An arginine on the face of a target helix dominates this site: it carries a full positive charge, yet the rest of its long side chain can lie against greasy neighbours. The target is a protein-tyrosine-phosphatase from Alginatibacterium sediminis, a member of a family that removes phosphate from tyrosines. The binder is a small helical protein of 92 residues. Everything below, structures and changes in binding alike, comes from a computational model's predictions, not from measurements.

Target sequence: MGNICRSPSAQAVLEAKLAQYGILAEVDSAGTHALKGQKPDPRGLSCAQQRGYSMKGFKSRPVIAKDFQRFDVILASDERNFRDLLEQAPASAEQKIKRIMSFTESSFDEVPDPYYGGKRGFELVLDLLEDACEGFVKTL

Starting binder: QTLAELLLEFQRALAEARRDPAAWRRAYRASKRFNEKFEEEDERAPDDDEELYAYVVPFALAMQELRRVYDALVAARGGGGGDEDEEEFRNQ

Co-folded model of the target and the binder:
Amino acid sequence: MGNICRSPSAQAVLEAKLAQYGILAEVDSAGTHALKGQKPDPRGLSCAQQRGYSMKGFKSRPVIAKDFQRFDVILASDERNFRDLLEQAPASAEQKIKRIMSFTESSFDEVPDPYYGGKRGFELVLDLLEDACEGFVKTL
Amino acid sequence: QTLAELLLEFQRALAEARRDPAAWRRAYRASKRFNEKFEEEDERAPDDDEELYAYVVPFALAMQELRRVYDALVAARGGGGGDEDEEEFRNQ
């Protein structure tokens, strides 16, 4: 089973949850408009590493057409990401596109932008991703 | 002004912007005042300061709502404006 996430942090959290439940799956991360080779925000990387997530070698890449065929689920972090994926996807792949926050009950219906609140904004994003990824893997 | 007072000011300005999206700039400026104060206090606070972390959730929710108000305004008028505040907000 292949899964693609919007961000390296979401990929790292999902990989950890899959390992925790003994589920074998391929995970990758890509953005809808990202340039290939961009590195994660250092503050997000630091927060993830402090929680024990390994993010070595993670670099952003754009979503490509083959992603819609290769992966079984495509997890969008926010509404703009979700709409961009739907516009890019062939009709046959639209059902693969899911909002990651739909897998948990939260005041947040999308992953917030950590730009605000400094390092604590990134801590919030990780808390939400951990909850959402937990909910997602339980549906597998 | 305290973080609590600044957050309340932002939330009030946001409520006005929900009723009148043209007022989004006042809400945006209030959000900046809150964030500037938050970062100042965060620099002095221990990493595990629960009180500071408690502000992150309501602030993030308010910022998401402000983004929705702004996006709706842009959709209604056919595009974004060009002033400094709008360019700054759009590029975040």

That arginine is the target's Arg120. In the starting model, the binder's Asp42 forms a salt bridge with it, the backbones of Pro46 and Asp47 hydrogen-bond to it, and Phe38, Leu52, Tyr53 and Val56 rest against it. Nearby, the target's Phe108 meets Val57, Ala60, Leu61 and Gln64 from the binder's third helix. Beside Phe108 lies an acidic stretch, Asp109 and Glu110, which the binder's Arg68 answers with its positive charge. Each round below tries two mutations together on the reference, the best design so far.

Round 1 changes methionine 63 to glutamine and arginine 67 to serine, both on helix 3. Met63 lies against the target's Tyr116, while Arg67 sits near the target's Arg80, like charge beside like. Versus the reference, the double variant is probably an equally good binder, so the reference stays. Gln63 still rests on Tyr116, and Ser67 makes no steady contact. Giving up an arginine that faces another arginine may simply cost little.

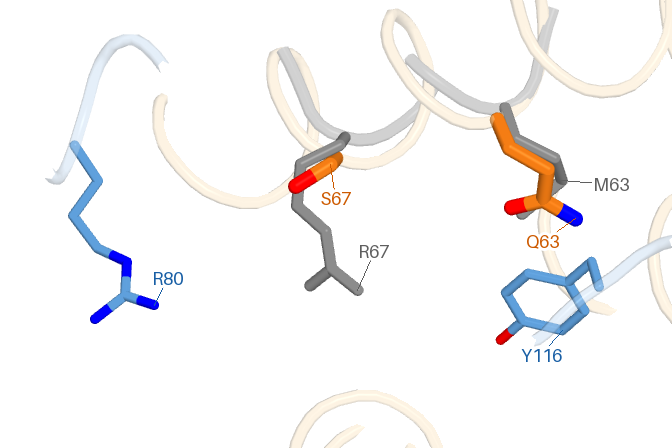
Methionine 63 to glutamine and arginine 67 to serine near the target's Arg80 and Tyr116, with old side chains in gray, new ones in orange and target residues in blue. Here and below, any dashes link polar atoms that lie close in one sampled model; the text goes by what most predictions agree on, which may be fewer bonds.

Round 2 pairs aspartate 42 to asparagine, on helix 2, with alanine 60 to leucine, on helix 3. Asp42 holds the salt bridge to Arg120; Ala60 touches Phe108. The predicted affinity of this variant, set against the reference, comes out even, and the reference is kept. Asn42 keeps a hydrogen bond to Arg120, and Leu60 reaches both Phe108 and Pro112. Elsewhere, Asn35, Phe38 and Tyr53 each lose a contact. The larger greasy surface of leucine may be offsetting the lost charge.

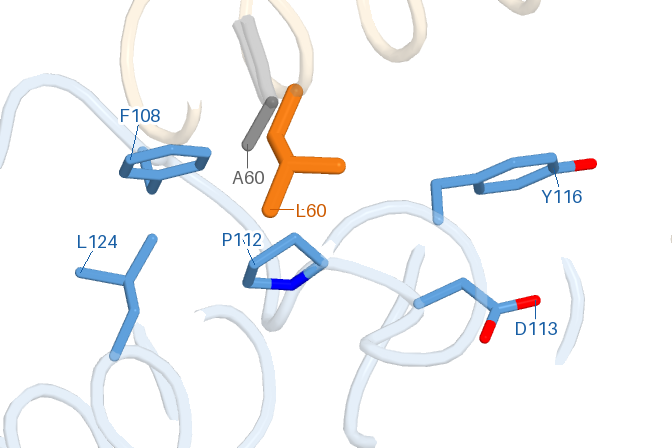
Alanine 60 to leucine, beside the target's Phe108, Pro112, Asp113, Tyr116 and Leu124.

Round 3 brings leucine 61 to phenylalanine and aspartate 71 to tryptophan, both on helix 3. Leu61 nestles against the target's Ser107 and Phe108; Asp71 has no steady partner. Scoring of the pair against the target places it below the reference, which stands. The model gives no reliable placement for the new side chains, so their contacts can't be read. Two bulky rings arrive at once, and one or both may be too large for their surroundings.

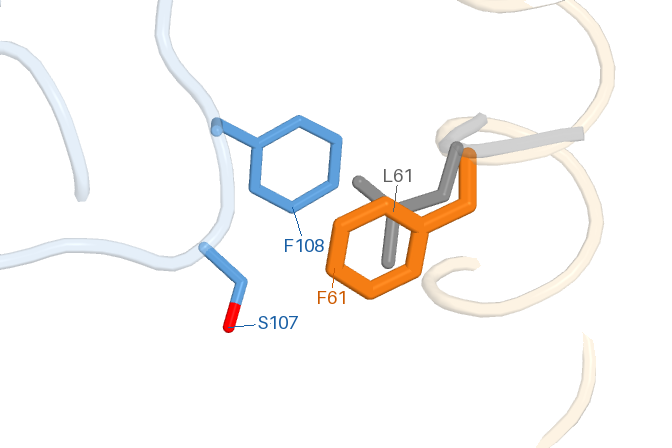
Leucine 61 to phenylalanine, next to the target's Ser107 and Phe108.

Round 4 combines alanine 45 to serine, in the loop after helix 2, with valine 57 to tyrosine, on helix 3. Ala45 only grazes Arg120, whereas Val57 sits against Phe108 and Leu124. It is binding to the target that is assessed here, and the variant is predicted to bind less strongly than the reference, which remains in place. Again the modelled pose is too uncertain to list new contacts. Tyrosine is much bigger than valine and brings a polar hydroxyl to a greasy spot, a plausible source of trouble.

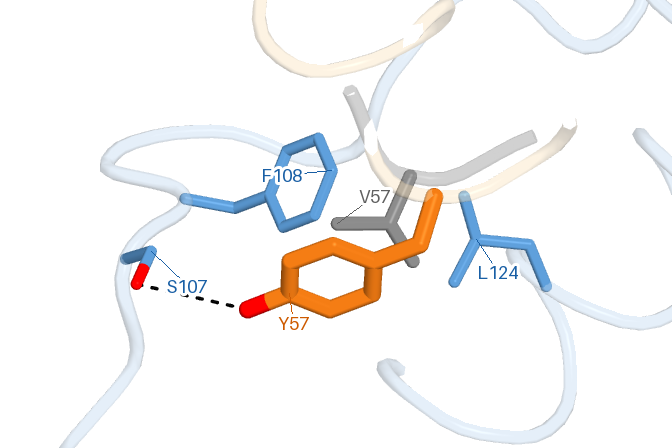
Valine 57 to tyrosine, with the target's Ser107, Phe108 and Leu124.

Round 5 turns phenylalanine 59 to isoleucine and glutamine 64 to arginine. Phe59 rests on Tyr116; Gln64 touches Phe108, and its side chain hydrogen-bonds to the backbone of Glu110. Versus the reference, the double variant is probably the weaker binder and is set aside. No trustworthy pose shows what replaces the old contacts. Isoleucine has no aromatic ring to offer Tyr116, which may be part of the loss, though arginine 64 could equally be involved.

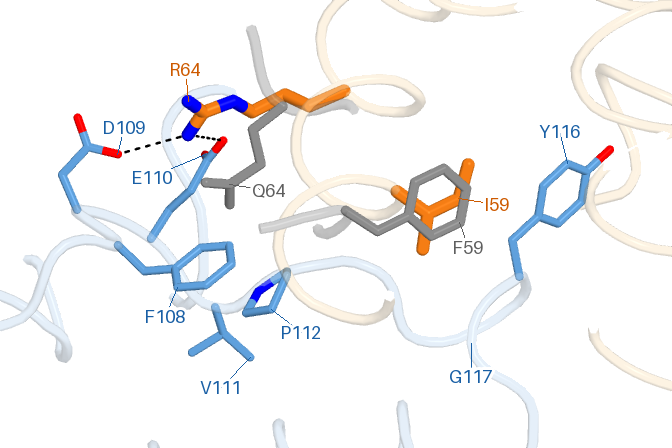
Glutamine 64 to arginine and phenylalanine 59 to isoleucine, around the target's Phe108, Glu110 and Tyr116.

Round 6 returns to leucine 61, this time to asparagine, along with arginine 67 to valine. Leu61 still touches Ser107 and Phe108, and Arg67 still sits near Arg80. The computed affinity of this variant, set against the reference, comes out far behind, and the reference holds. The new contacts can't be placed with confidence. Asparagine is polar, so it probably makes a poor neighbour for Phe108.

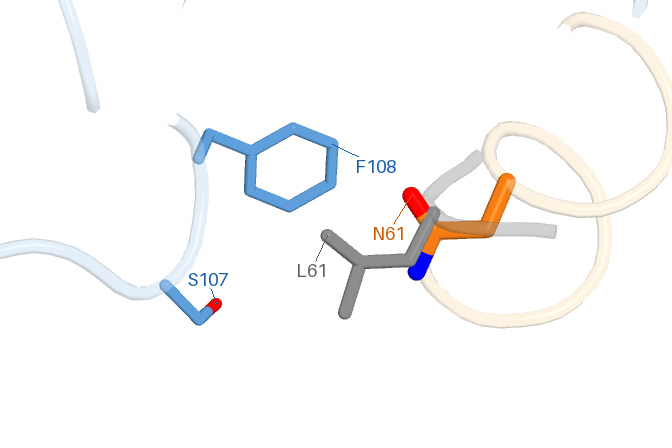
Leucine 61 to asparagine, facing the target's Ser107 and Phe108.

Round 7 introduces alanine 60 to lysine and arginine 68 to glutamate. Ala60 touches Phe108; Arg68 makes salt bridges with Asp109 and Glu110. Scoring of the pair places it below the reference, by prediction, and the reference carries on. The variant's own pose is unreliable. Still, glutamate 68 would set a negative charge near two others, so repulsion is a likely contributor.

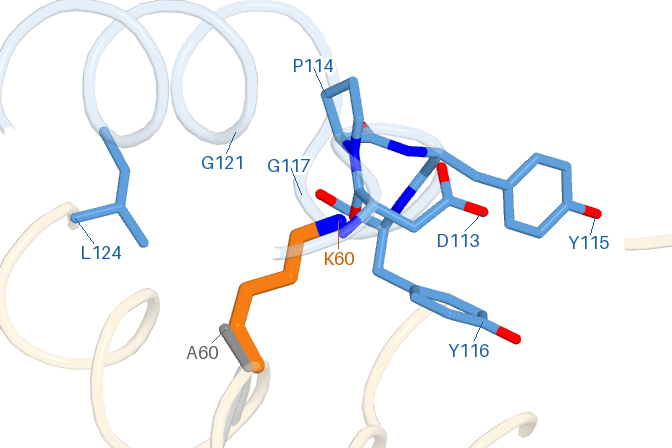
Alanine 60 to lysine, laid onto the earlier design's pose, near the target's Tyr116, Gly117 and Leu124.

Round 8 tries aspartate 47 to glutamate and glutamine 92 to valine. Asp47, in the loop, makes a salt bridge with the target's Lys119, and its backbone hydrogen-bonds to Arg120. Gln92, the binder's last residue, lies on Tyr115 and Tyr116 and hydrogen-bonds to Tyr116. The variant is predicted to bind as strongly as the reference, which stays unchanged. Glu47 keeps both of the old interactions; Val92 keeps the tyrosine contacts but not the hydrogen bond. With its charge preserved, position 47 probably notices little difference.

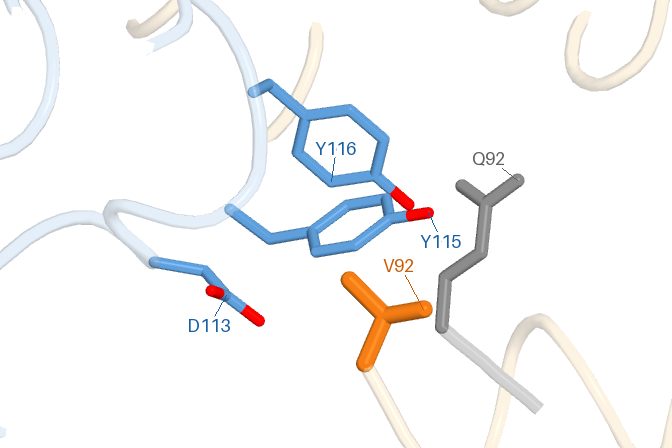
Glutamine 92 to valine, by the target's Asp113, Tyr115 and Tyr116.

Round 9 joins aspartate 49 to leucine, in the loop, with valine 56 to methionine, on helix 3. Asp49 makes only slight contact with Arg120; Val56 lies against Arg120 and Leu124. Versus the reference, this variant is probably the weaker binder by a wide margin, and it goes no further. The model offers no dependable view of the new side chains. Losing a negative charge near Arg120 may hurt, but the longer methionine is just as open to suspicion.

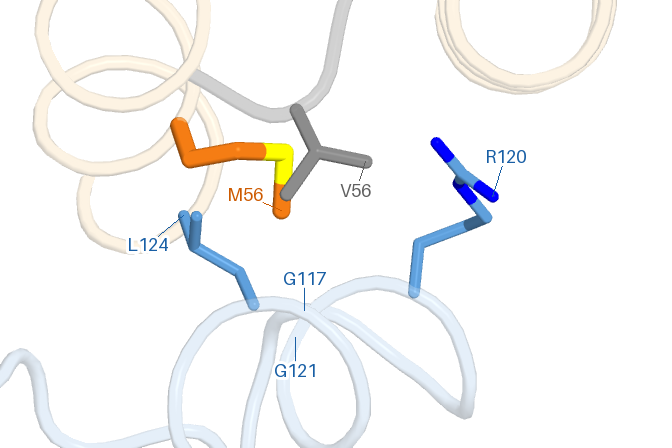
Valine 56 to methionine, near the target's Gly117, Arg120, Gly121 and Leu124.

Round 10 mutates glutamate 16 to alanine, on helix 1, and alanine 60 to leucine. Glu16 touches nothing on the target, and Ala60 meets Phe108. The predicted affinity of the pair, set against the reference, comes out ahead, so this design becomes the new reference. Ala16 is still away from the interface, while Leu60 now reaches Phe108, Pro112 and Tyr116. The added greasy contact is a reasonable explanation, though the two mutations arrive together.

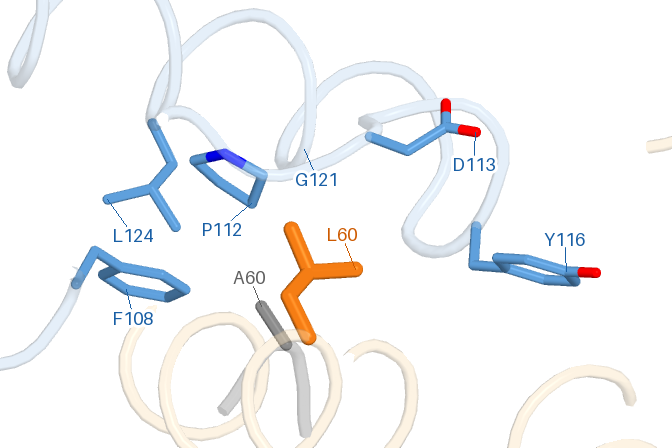
Alanine 60 to leucine, among the target's Phe108, Pro112, Tyr116 and Leu124.

Round 11 takes tyrosine 53 to arginine and glutamine 92 to glutamate. In the new reference, Tyr53 touches Arg120 and Leu124 and hydrogen-bonds to Asp127; Gln92 touches Tyr115 and Tyr116, with a hydrogen bond to Tyr116. Scoring places the variant level with the reference, by prediction, and the reference is retained. Glu92 keeps all its predecessor's contacts, but Arg53 has little more than a glancing touch on Arg120. The contacts don't explain why losing the tyrosine appears to cost nothing here.

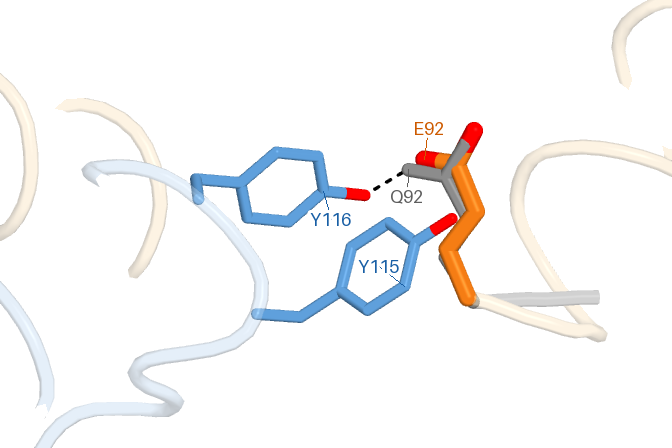
Glutamine 92 to glutamate, against the target's Tyr115 and Tyr116.

Round 12 restores glutamate at 16, as alanine 16 to glutamate, and adds aspartate 49 to serine. Position 16 is away from the target, and Asp49 just brushes Arg120. The variant is predicted to bind as strongly as the reference, so nothing is carried forward. Ser49 keeps the same faint contact, and Asp71 picks up salt bridges with the target's Arg80 and Arg83. Position 16 probably matters little, which would point to Leu60 as the helpful half of round 10, but serine 49 clouds that reading.

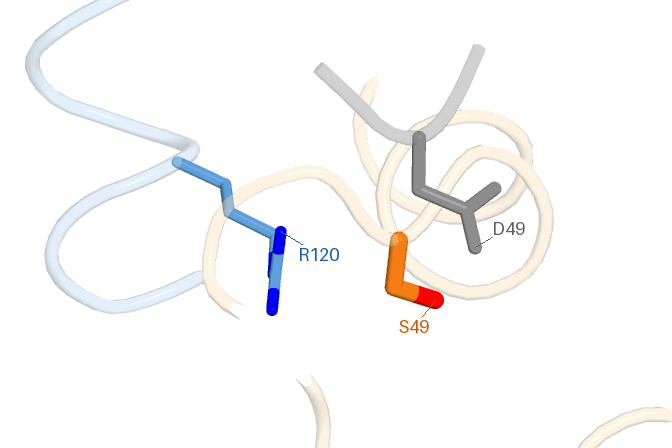
Aspartate 49 to serine, close to the target's Arg120.

Round 13 changes glutamine 64 to glycine and tyrosine 70 to arginine. Gln64 now lies against Phe108, Glu110 and Pro112; Tyr70 has no steady contact. Versus the reference, the double variant is probably the stronger binder, and it becomes the reference. Gly64 touches nothing, and Arg70 ends up near Arg80, like charge to like. Leu60 and Gln92 each lose a contact with Tyr116, but Arg67 gains a salt bridge with Glu110. Removing the side chain at 64 may leave room for that pairing of opposite charges.

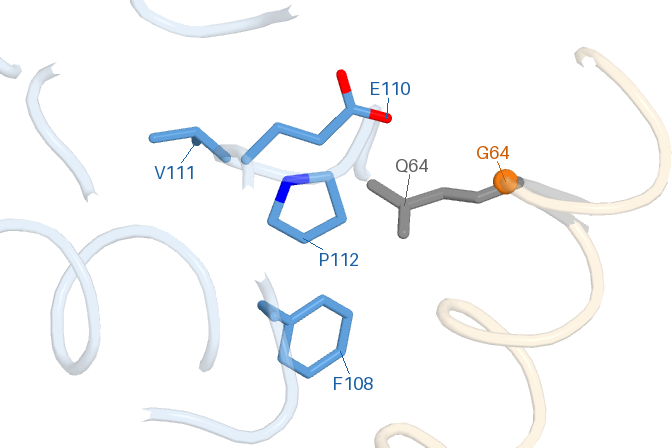
Glutamine 64 to glycine, beside the target's Phe108, Glu110, Val111 and Pro112.

Round 14 swaps leucine 8 to alanine, on helix 1, and proline 58 to arginine, on helix 3. Neither old residue touches the target. The modelled affinity, set against the reference, comes out ahead, and the pair is carried forward as the new reference. Neither new residue touches the target either. Phe38 and Asp42 do gain packing against Arg120, and Val56 against Gly117, but nothing in the contacts shows how the mutations bring this about.

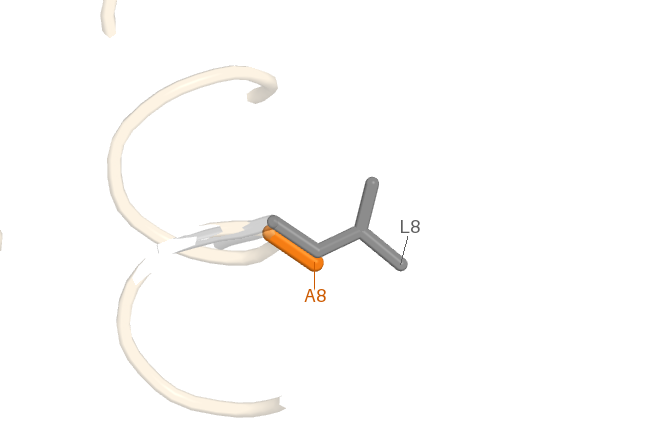
Leucine 8 to alanine, with no target residue close enough to be drawn.

Round 15 again makes tyrosine 53 to arginine, now with arginine 67 to lysine. Tyr53 touches Leu124 and hydrogen-bonds to Asp127; Arg67 holds its salt bridge to Glu110. Scoring places this variant below the reference, by prediction, and the reference stands. Arg53 does form a salt bridge with Asp127, but Lys67 loses Glu110 and merely skims Asp78. Arg90 also gives up its salt bridge with Asp113. One opposite-charge pair gained for two lost is probably a poor trade.

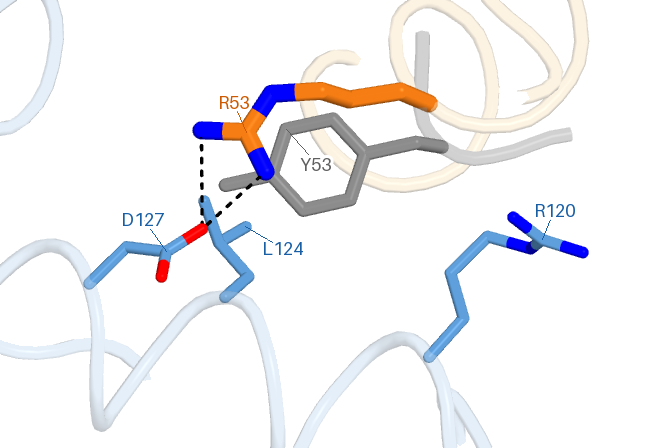
Tyrosine 53 to arginine, near the target's Arg120, Leu124 and Asp127.

Round 16 sets leucine 52 to tryptophan alongside arginine 67 to asparagine. Leu52 rests on Arg120, and Arg67 pairs with Glu110. The variant is predicted to bind far less strongly than the reference, which is kept. Trp52 still lies on Arg120, but Asn67 finds no steady partner. Phe38 and Asp42 lose packing against Arg120, and Asp47 loses its salt bridge with Lys119. Tryptophan's bulk may be disturbing its neighbours, though the lost charge at 67 could matter as much.

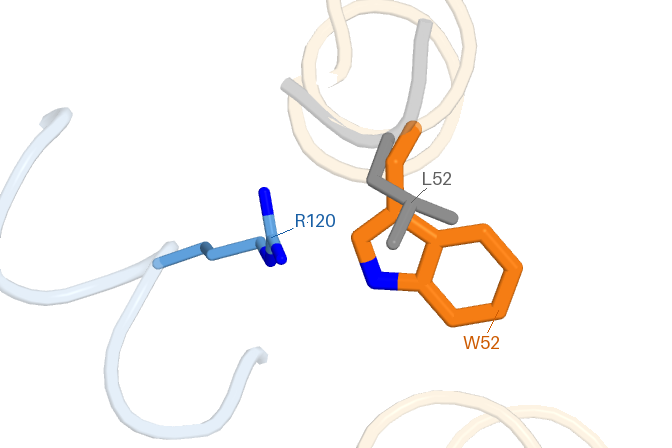
Leucine 52 to tryptophan, against the target's Arg120.

Round 17 makes aspartate 42 to methionine and leucine 61 to phenylalanine. Asp42 both packs against Arg120 and forms a salt bridge with it; Leu61 touches Ser107 and Phe108. Versus the reference, the double variant is probably much the weaker binder, and the reference survives. Met42 hardly meets Arg120. Phe61 reaches Phe108 and Pro112, while Leu60 shifts from Phe108 to Tyr116 and Gly117. Methionine has no charge to offer arginine, a likely part of the loss.

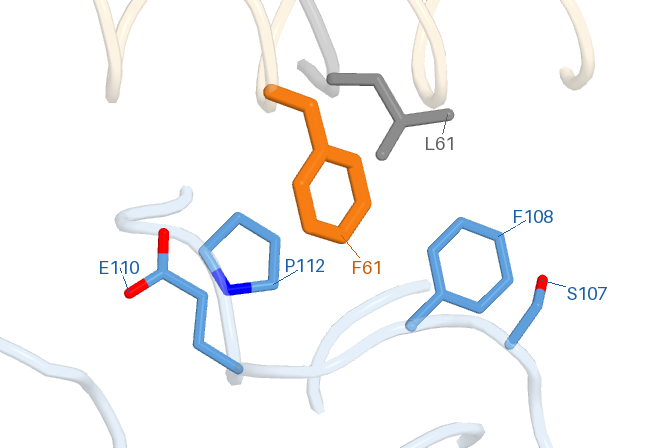
Leucine 61 to phenylalanine, with the target's Ser107, Phe108, Glu110 and Pro112.

The best design overall is therefore the one from round 14, predicted to bind far more strongly than the starting binder. It differs at six positions: Ala8, Ala16, Arg58, Leu60, Gly64 and Arg70.

Final binder: QTLAELLAEFQRALAAARRDPAAWRRAYRASKRFNEKFEEEDERAPDDDEELYAYVVRFLLAMGELRRVRDALVAARGGGGGDEDEEEFRNQ

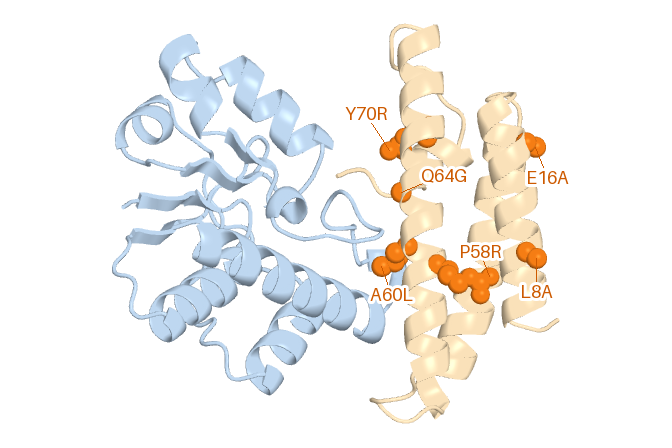
The whole final complex, target in pale blue and binder in pale orange, with side chains that differ from the start as orange spheres.

What does this target want? Around Arg120, the predictions favor a negative charge at 42, with greasy side chains at 38, 52 and 56 beside it. Asparagine at 42 holds level in one pairing, so a polar side chain may suffice, but methionine belongs to a pair that falls far behind. At 47, either acid serves Lys119.

Around Phe108, they favor compact greasy residues: valine at 57 and leucine at 60 and 61. Every pair that replaces Leu61, with phenylalanine twice and asparagine once, scores lower, though never in isolation. Phe59 looks worth keeping against Tyr116, on the evidence of a single pair.

The acidic stretch calls for positive charge at 68, and at 67 once that arginine reaches Glu110. Before then, serine at 67 appears harmless in one pair; afterwards, lysine and asparagine both sit in losing pairs. Glycine at 64 accompanies the gain of that salt bridge, while arginine at 64 appears in a weaker variant.

Positions 63 and 92 seem forgiving, and 53 only sometimes. What to avoid is extra bulk at 52, 57 or 61, polar groups against Phe108, and negative charge at 68. Since every round changes two residues, these remain leanings of the model, best tested one mutation at a time.